# Interface variants of a minibinder against a hemerythrin-like protein

Target, a hemerythrin-like domain-containing protein from Rhodocyclales: MDDQHAHLFAQLEALKELCIAQNALPQSEAEALYQTLVEHCDSEAALATAAGVDFTAHNKKHQAMLTGIRKMINEVLHERLDVFSLIRYVDYWFERHILDEDKHLAKALGDS

Starting minibinder, 87 residues: STKKDFLRRIFIVAMDVFDRLSEDDTEDFLQVHQNLLDQSDETIARMAAGVAGEGTDAGVIAALAREVEPHSLEDARILRRVARKLQ

In silico complex, binder last:
């Protein structure tokens, strides 16, 4: 099991619980989640490079995800968007990101 | 607020339909939602009025395409494509 994925899921779950309890986005926890996502995407790119895998298209999707999450965090902090829309957006990208990562890396590693 | 309520409604529509769309179409629709975040309150109020009478996801998306077209032809094309696929 990828320990980074487990950490990200735990951070997201904790953030959801705080958002429910506070009915607001806790800024420091949202920033921490964003930075963990950045570090995770950087780690995946480094693994792909070390394996000789062309990760260009996947990295473009990662950058679009990070840009969108940053923008939605800012909108929620300025009270222009509700916090639970942000949470659903991040959930969507976690699901898609994890699925895409497993498929792409499994093919590249020739796991058989 | 009207902007907050409208943006939430469009996002809910996107999340309601994502399982029926390809990944690329879903990501394109979510990019349109991100672009709406940049619109002025005045523009959002006009868009909200334009979609208010729609009771279906496809209807909301088609009405939104008409409202968005003066601001982005590409976003309107995305929304029309998505609406067609849901009909």
């Amino acid at each position: 099991m990828d320990d980074q994925h487990a950490h990200l899921f735990a951070q997201l779950e904790a953030l959801k619980e705080l958002c429910i309890a506070q009915n607001a986005l806790p800024q420091s926890e949202a920033e921490a989640l964003y930075q963990t996502l950045v570090e995770h995407c950087d780690s995946e790119a480094a693994l792909a490079t070390a394996a000789g895998v062309d990760f260009t298209a996947h990295n473009k999707k990662h950058q679009a995800m990070l840009t969108g999450i940053r923008k939605m965090i800012n909108e929620v902090l300025h009270e222009r968007l509700d916090v639970f829309s942000l949470i659903r957006y991040v959930d969507y990208w976690f699901e898609r990101h994890i699925l895409d990562e497993d498929k792409h890396l499994a093919k590249a590693l020739g796991d058989s | 607020s009207t902007k907050k309520d409208f943006l939430r409604r469009i996002f809910i529509v996107a999340m309601d339909v994502f399982d029926r769309l390809s990944e690329d179409d879903t990501e394109d629709f979510l990019q349109v939602h991100q672009n709406l975040l940049d619109q002025s309150d005045e523009t959002i109020a006009r868009m909200a009025a334009g979609v208010a009478g729609e009771g279906t996801d496809a209807g909301v998306i088609a009405a939104l395409a008409r409202e968005v077209e003066p601001h982005s032809l590409e976003d309107a094309r995305i929304l029309r494509r998505v609406a067609r696929k849901l009909q």

The target site was mostly helical. It included an aromatic patch (Y89, Y92, W93) bordered by K61, R88 and R96, a stretch from G68 to E75, and a loop from E79 to D82. The binder faced it with helices 1 and 2. Nothing was measured in the laboratory; every structure and effect came from computational prediction.

Each mutant was built on the best design so far, termed the parent, and compared with it. Residues below are the binder's unless assigned to the target.

## Helices 1 and 2 at the aromatic patch

F11I+E23R replaced F11, which lay against target S85, R88 and Y89, and E23, which formed salt bridges with target K61 and R96. As modeled, the pair appeared to impair binding severely. No reliable pose emerged. Arginine may have been repelled by the basic residues, although losing the ring could also have mattered.

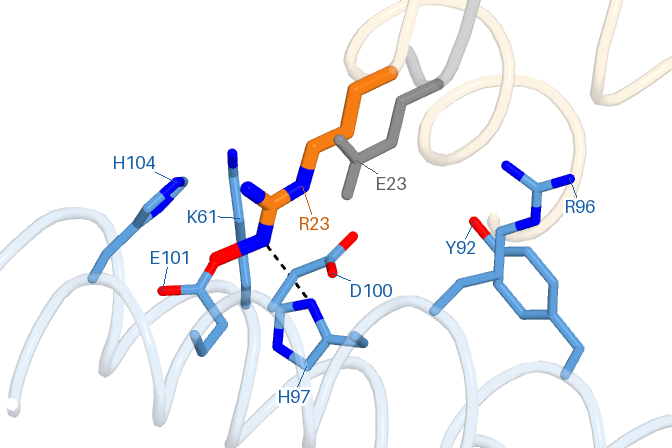
E23R near target K61, R96 and D100, with the old side chain gray, the new one orange and target residues blue. The close-ups each come from a single predicted structure, whose polar contacts are dashed; the text follows the consensus of the predictions, so the two can differ.

L7F+L30M altered L7, which grazed target R80 and L81, and L30, which rested on target Y89 and Y92. The swaps were predicted to make a far looser binder than the parent. The mutant could not be placed with confidence, and neither swap could be blamed alone.

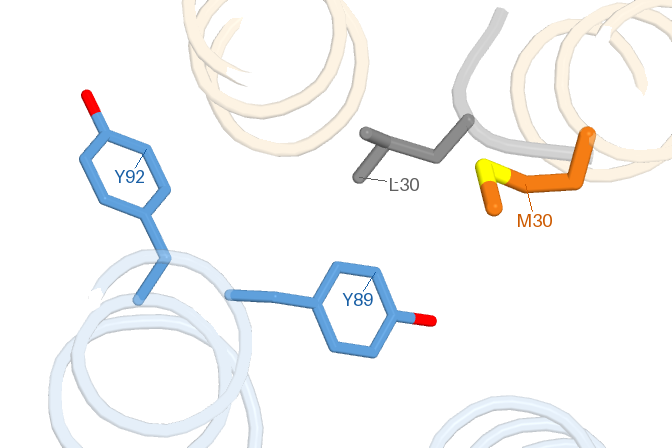
L30M beside target Y89 and Y92.

F18K+L86V changed F18, which touched target Y92, and L86 in helix 5, which had no steady target contact. Predicted affinity rose greatly, and this mutant became the parent. K18 still met target Y92, V86 stayed off the interface, M15 gained contact with target R88, and E23 lost its bridge to target K61. Lysine can lay its carbon chain on a ring while keeping its charge in water, but its contribution was not isolated.

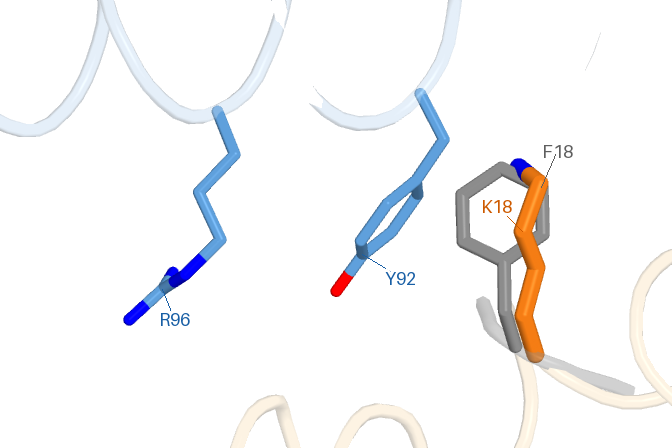
F18K with target Y92 and R96.

## The target loop and its neighboring helices

K4E reversed the charge of a helix 1 lysine lying against target R80, L81 and D82. In the model, the mutant seemed to bind much less strongly than the parent. E4 kept those contacts and hydrogen-bonded to the backbone of target D82, but repulsion from that aspartate's side chain probably outweighed the new bond.

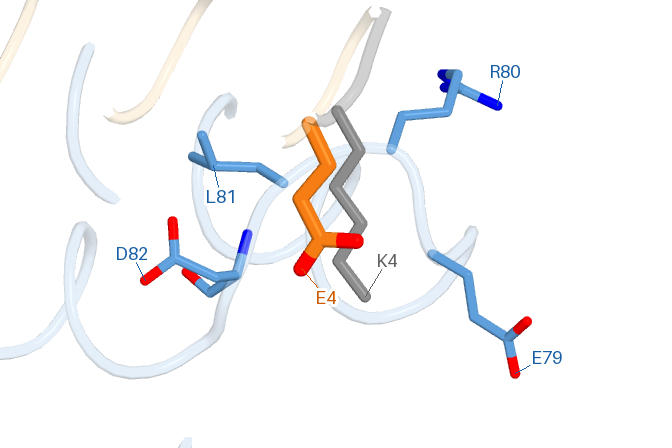
K4E at target loop residues E79 to D82.

E23Q+Q34W replaced two helix 2 residues: E23, salt-bridged to target R96, and Q34, which sat over target G68. The computed complex seemed far more loosely bound. Q23 hydrogen-bonded to target H97, W34 spread across target A64, G68, M72 and Y89, and L37 reached target M72. The added contacts apparently could not offset the lost salt bridge, crowding by tryptophan, or both.

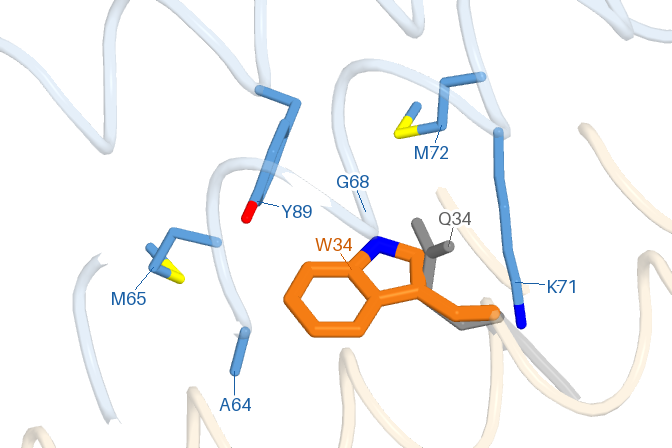
Q34W among target A64, G68, M72 and Y89.

L30I+Q34H changed the leucine on target Y89 and Y92 and the glutamine on target G68. By the model's reckoning, this was a much weaker binder than the parent. Its pose was uncertain. Isoleucine's branching near the backbone or histidine's rigid ring may have fitted poorly.

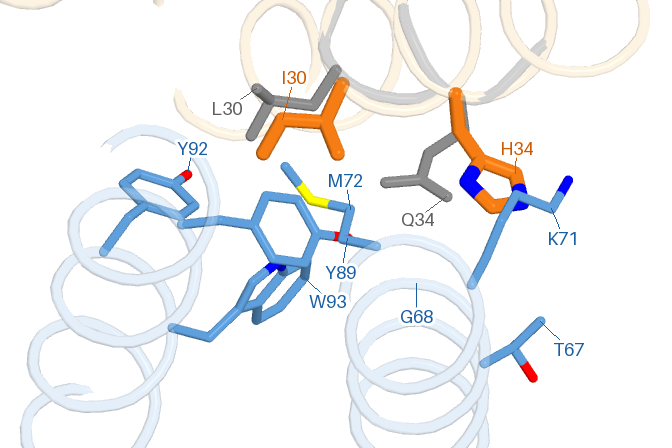
L30I+Q34H, laid onto the parent's pose, near target G68, K71, Y89 and Y92.

L37D replaced a helix 2 leucine that leaned on target K71 and E75. The modeled swap appeared to weaken binding sharply and left no dependable pose. Leucine probably covered the nonpolar stems of those charged side chains, a role ill suited to a short acid.

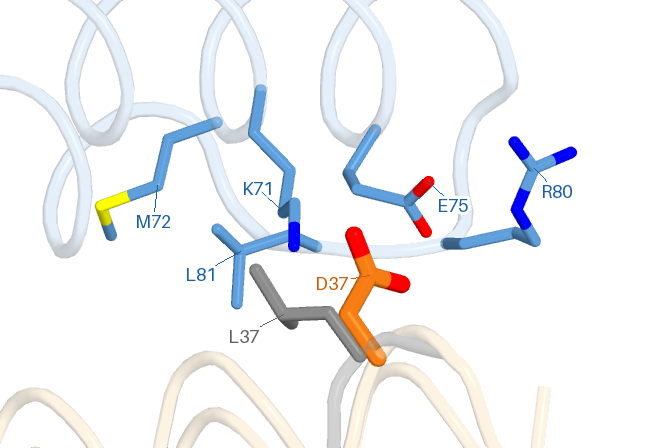
L37D, laid onto the parent's pose, near target K71, E75 and L81.

F11H+L37S changed the same leucine along with F11, then in contact with target M72, S85, R88 and Y89. The prediction was a far looser binder, with no well-defined placement. Both swaps made nonpolar contact residues more polar, a plausible cause that could not be apportioned between them.

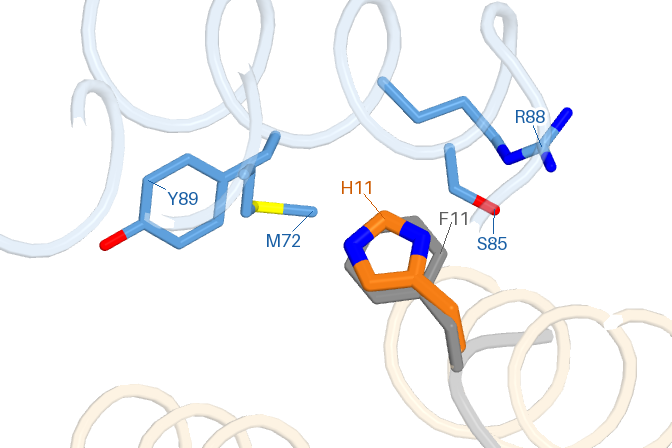
F11H with target M72, S85, R88 and Y89.

R8D reversed the charge of a helix 1 arginine that touched target D82. Predicted affinity roughly matched that of the parent, which was retained. D8 contacted target L81 and D82 and hydrogen-bonded to target S85 and the target D82 backbone. These bonds may have made up for the missing arginine.

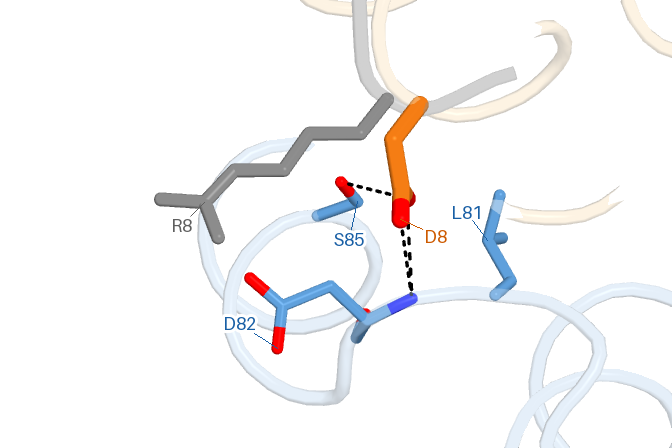
R8D beside target L81, D82 and S85.

## Helix 3 and the contact face of helix 2

R46A shortened a helix 3 arginine that had no lasting contact with the target. The mutant seemed, in the model, to bind more strongly than the parent and was carried forward. A46 made no steady contact either, and E23 now lay near the like charge of target D100. The contacts did not explain the gain; an effect on the binder's own fold was possible.

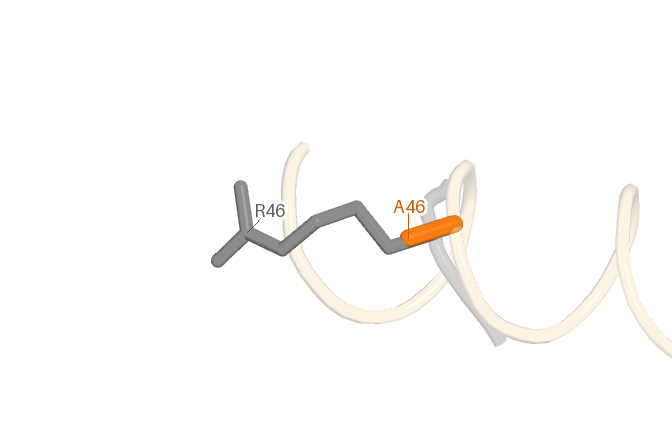
R46A, with no target residue close enough to draw.

E27W+Q34Y replaced E27, which lay on target W93, and Q34, which touched target G68 and made backbone-mediated hydrogen bonds with target G68 and K71. The predicted complex seemed much more loosely bound, and its geometry was unresolved. Either large ring may have crowded the interface.

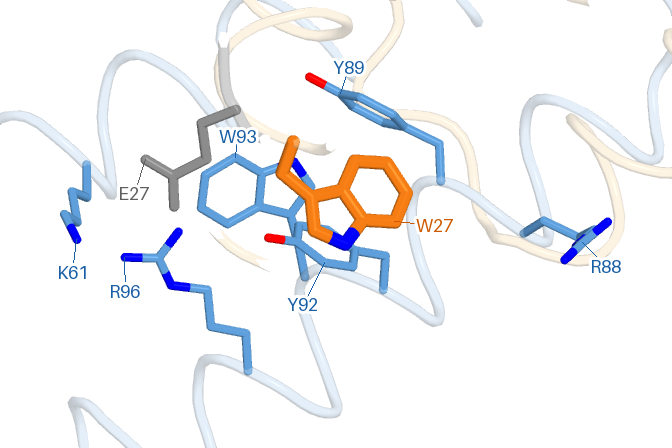
E27W, laid onto the parent's pose, near target K61, Y92 and W93.

L30W+L37R exchanged the leucine on target Y89 and Y92 and the one on target K71, E75 and L81. The model rated this a far weaker binder than the parent and gave no trustworthy pose. Tryptophan may have been too bulky for the tyrosines, or arginine unwelcome beside target K71 and R80.

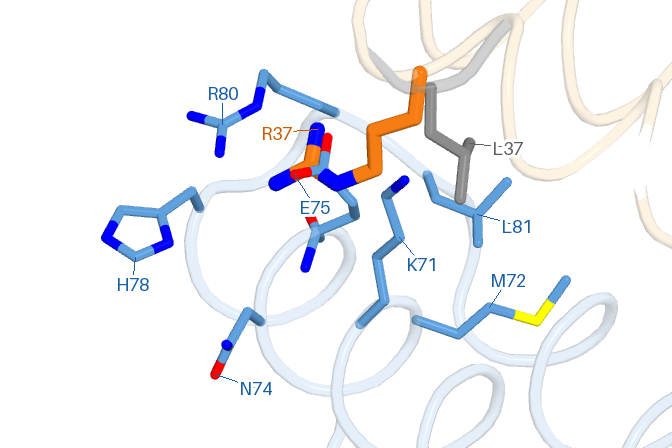
L37R, laid onto the parent's pose, near target K71, E75, R80 and L81.

E27L changed only the glutamate lying on target W93. As modeled, it appeared to impair binding greatly. L27 touched target K61 and W93, while L37 lost contact with target L81. An acid probably suited this position because it could pair with target K61, as E27 had in the starting design.

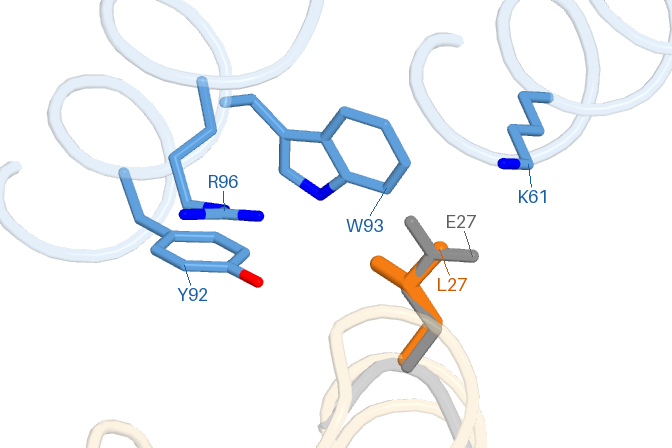
E27L with target K61, Y92, W93 and R96.

## The center and rim of the interface

K3R+F11M altered two helix 1 residues: K3, near the like charge of target R80, and F11, set against target M72, S85, R88 and Y89. The swaps were predicted to make a tighter binder, which became the parent. R3 lay along target R80 and hydrogen-bonded to its backbone despite their shared charge. M11 kept the old contacts except target M72, while I12 reached target R88 and M15 reached target Y92. Flexible methionine may have let helix 1 settle closer, but neither swap was tested alone.

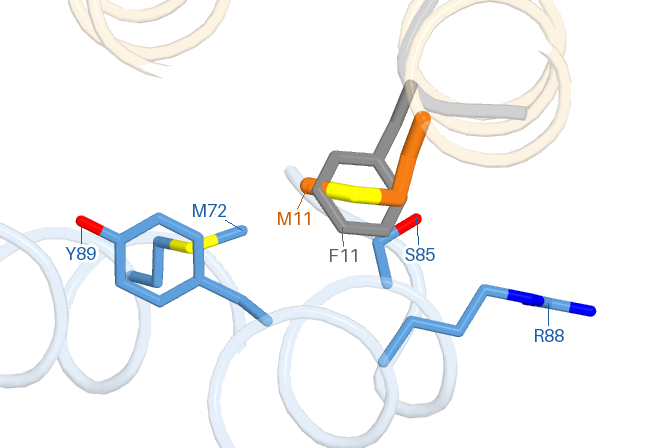
F11M among target M72, S85, R88 and Y89.

H33Y enlarged a helix 2 histidine that only brushed target M72 and L81. Computed affinity was about level with the parent's, and the swap was not kept. Y33 and Q34 both engaged target M72, but R3 lost its hydrogen bond and L37 withdrew from target E75 and L81. Gains and losses may have canceled.

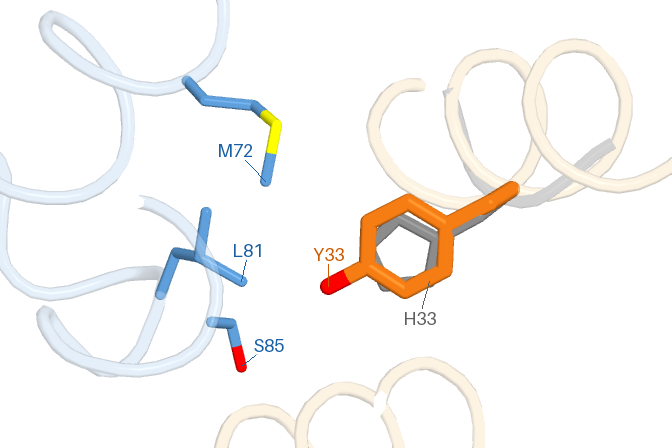
H33Y beside target M72, L81 and S85.

E27D+L37P changed E27, then bridged to target K61 and resting on target Y92 and W93, and L37, on target K71, E75 and L81. The modeled mutant seemed to bind less strongly than the parent. D27 lost the bridge and hydrogen-bonded to target Y92, and P37 retained only target E75. Q34 gained a hydrogen bond to target Y89, but D38 neared the like charge of target E75, and R3 and K4 each lost an interaction with target R80. The shorter acid, proline's distortion of the helix, or both could have been responsible.

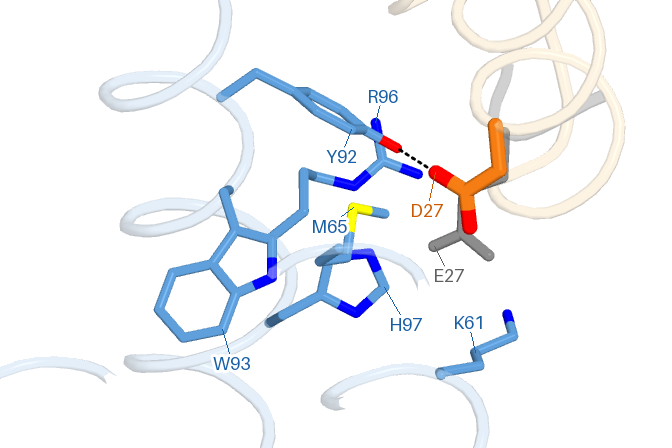
E27D near target K61, Y92 and W93.

T26I replaced a helix 2 threonine in contact with target Y92. The predicted complex seemed about as tightly bound, and the parent stood. I26 met the same ring, suggesting that the hydroxyl contributed little.

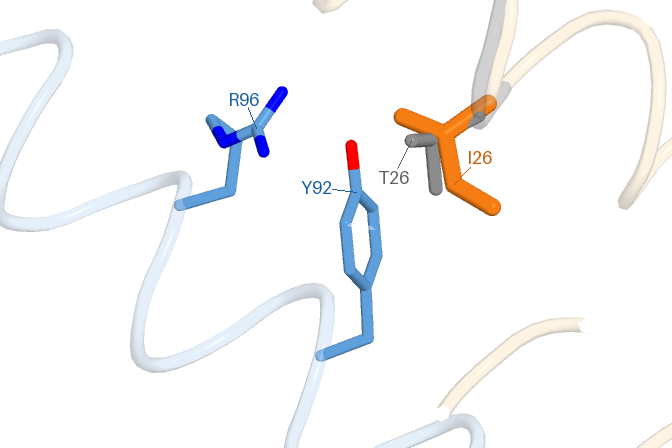
T26I with target Y92 and R96.

G53S added a side chain at a binder loop position with no steady target contact. By the model's reckoning, the mutant was about as good a binder as the parent, and it was not adopted. S53 also stayed off the interface, which likely explained the lack of effect.

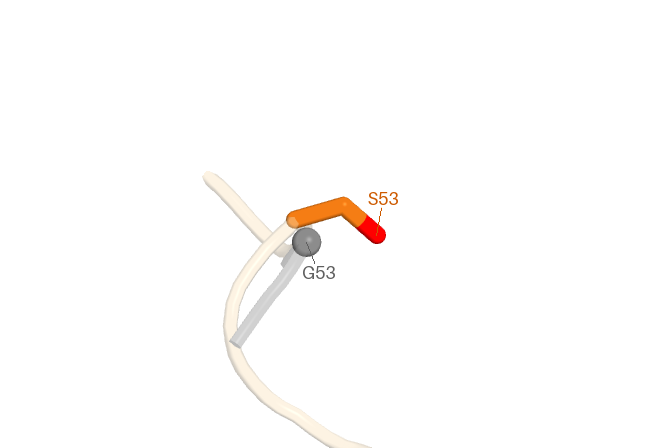
G53S, with no target residue near enough to be shown.

Q34L replaced the glutamine that sat on target G68 and made a backbone hydrogen bond to target K71. The modeled swap appeared to leave binding essentially unaffected and was not carried forward. L34 kept both interactions and added contacts with target M72 and Y89. The side-chain amide thus seemed dispensable, and the extra packing brought no evident benefit.

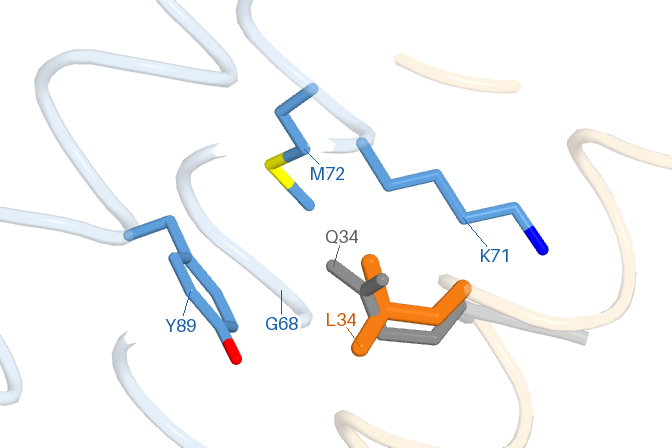
Q34L among target G68, K71, M72 and Y89.

## The whole interface

The best design carried K3R+F11M+F18K+R46A+L86V. It had a confidently modeled interface and was predicted to bind far better than the starting design.

Final sequence: STRKDFLRRIMIVAMDVKDRLSEDDTEDFLQVHQNLLDQSDETIAAMAAGVAGEGTDAGVIAALAREVEPHSLEDARILRRVARKVQ

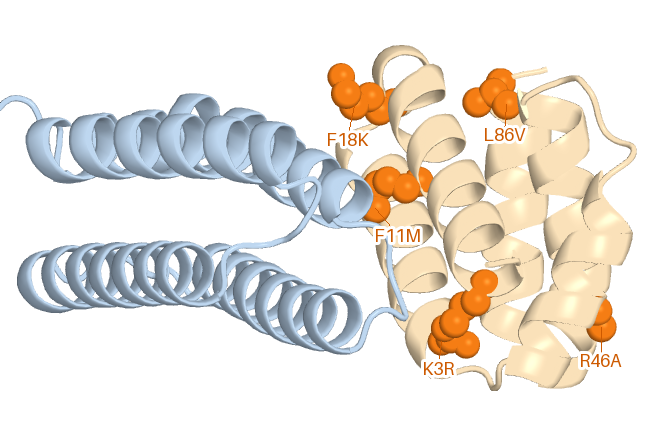
The final complex, with the target pale blue, the binder pale orange and side chains that differ from the start as orange spheres.

On helix 2, the predictions favored leucine at 37 against target K71, E75 and L81, and glutamate at 27 within reach of target K61. They also favored keeping L30 on target Y89 and Y92 and E23 opposite target R96, although that evidence came only from paired swaps. On helix 1, they preferred lysine to glutamate at 4, beside the target loop. R3 at target R80, M11 against target S85, R88 and Y89, and K18 on target Y92 each belonged to a favorable pair. Away from the interface, alanine was preferred to arginine at 46.

The predictions disfavored an acid at 4 or 37 and leucine at 27. Pairs that put an aromatic ring at 34, isoleucine or histidine at 11, or serine, arginine or proline at 37 also fared poorly. Positions 8, 26, 33, 34 and 53 each tolerated a single swap without benefit, so added contacts alone did not ensure tighter predicted binding.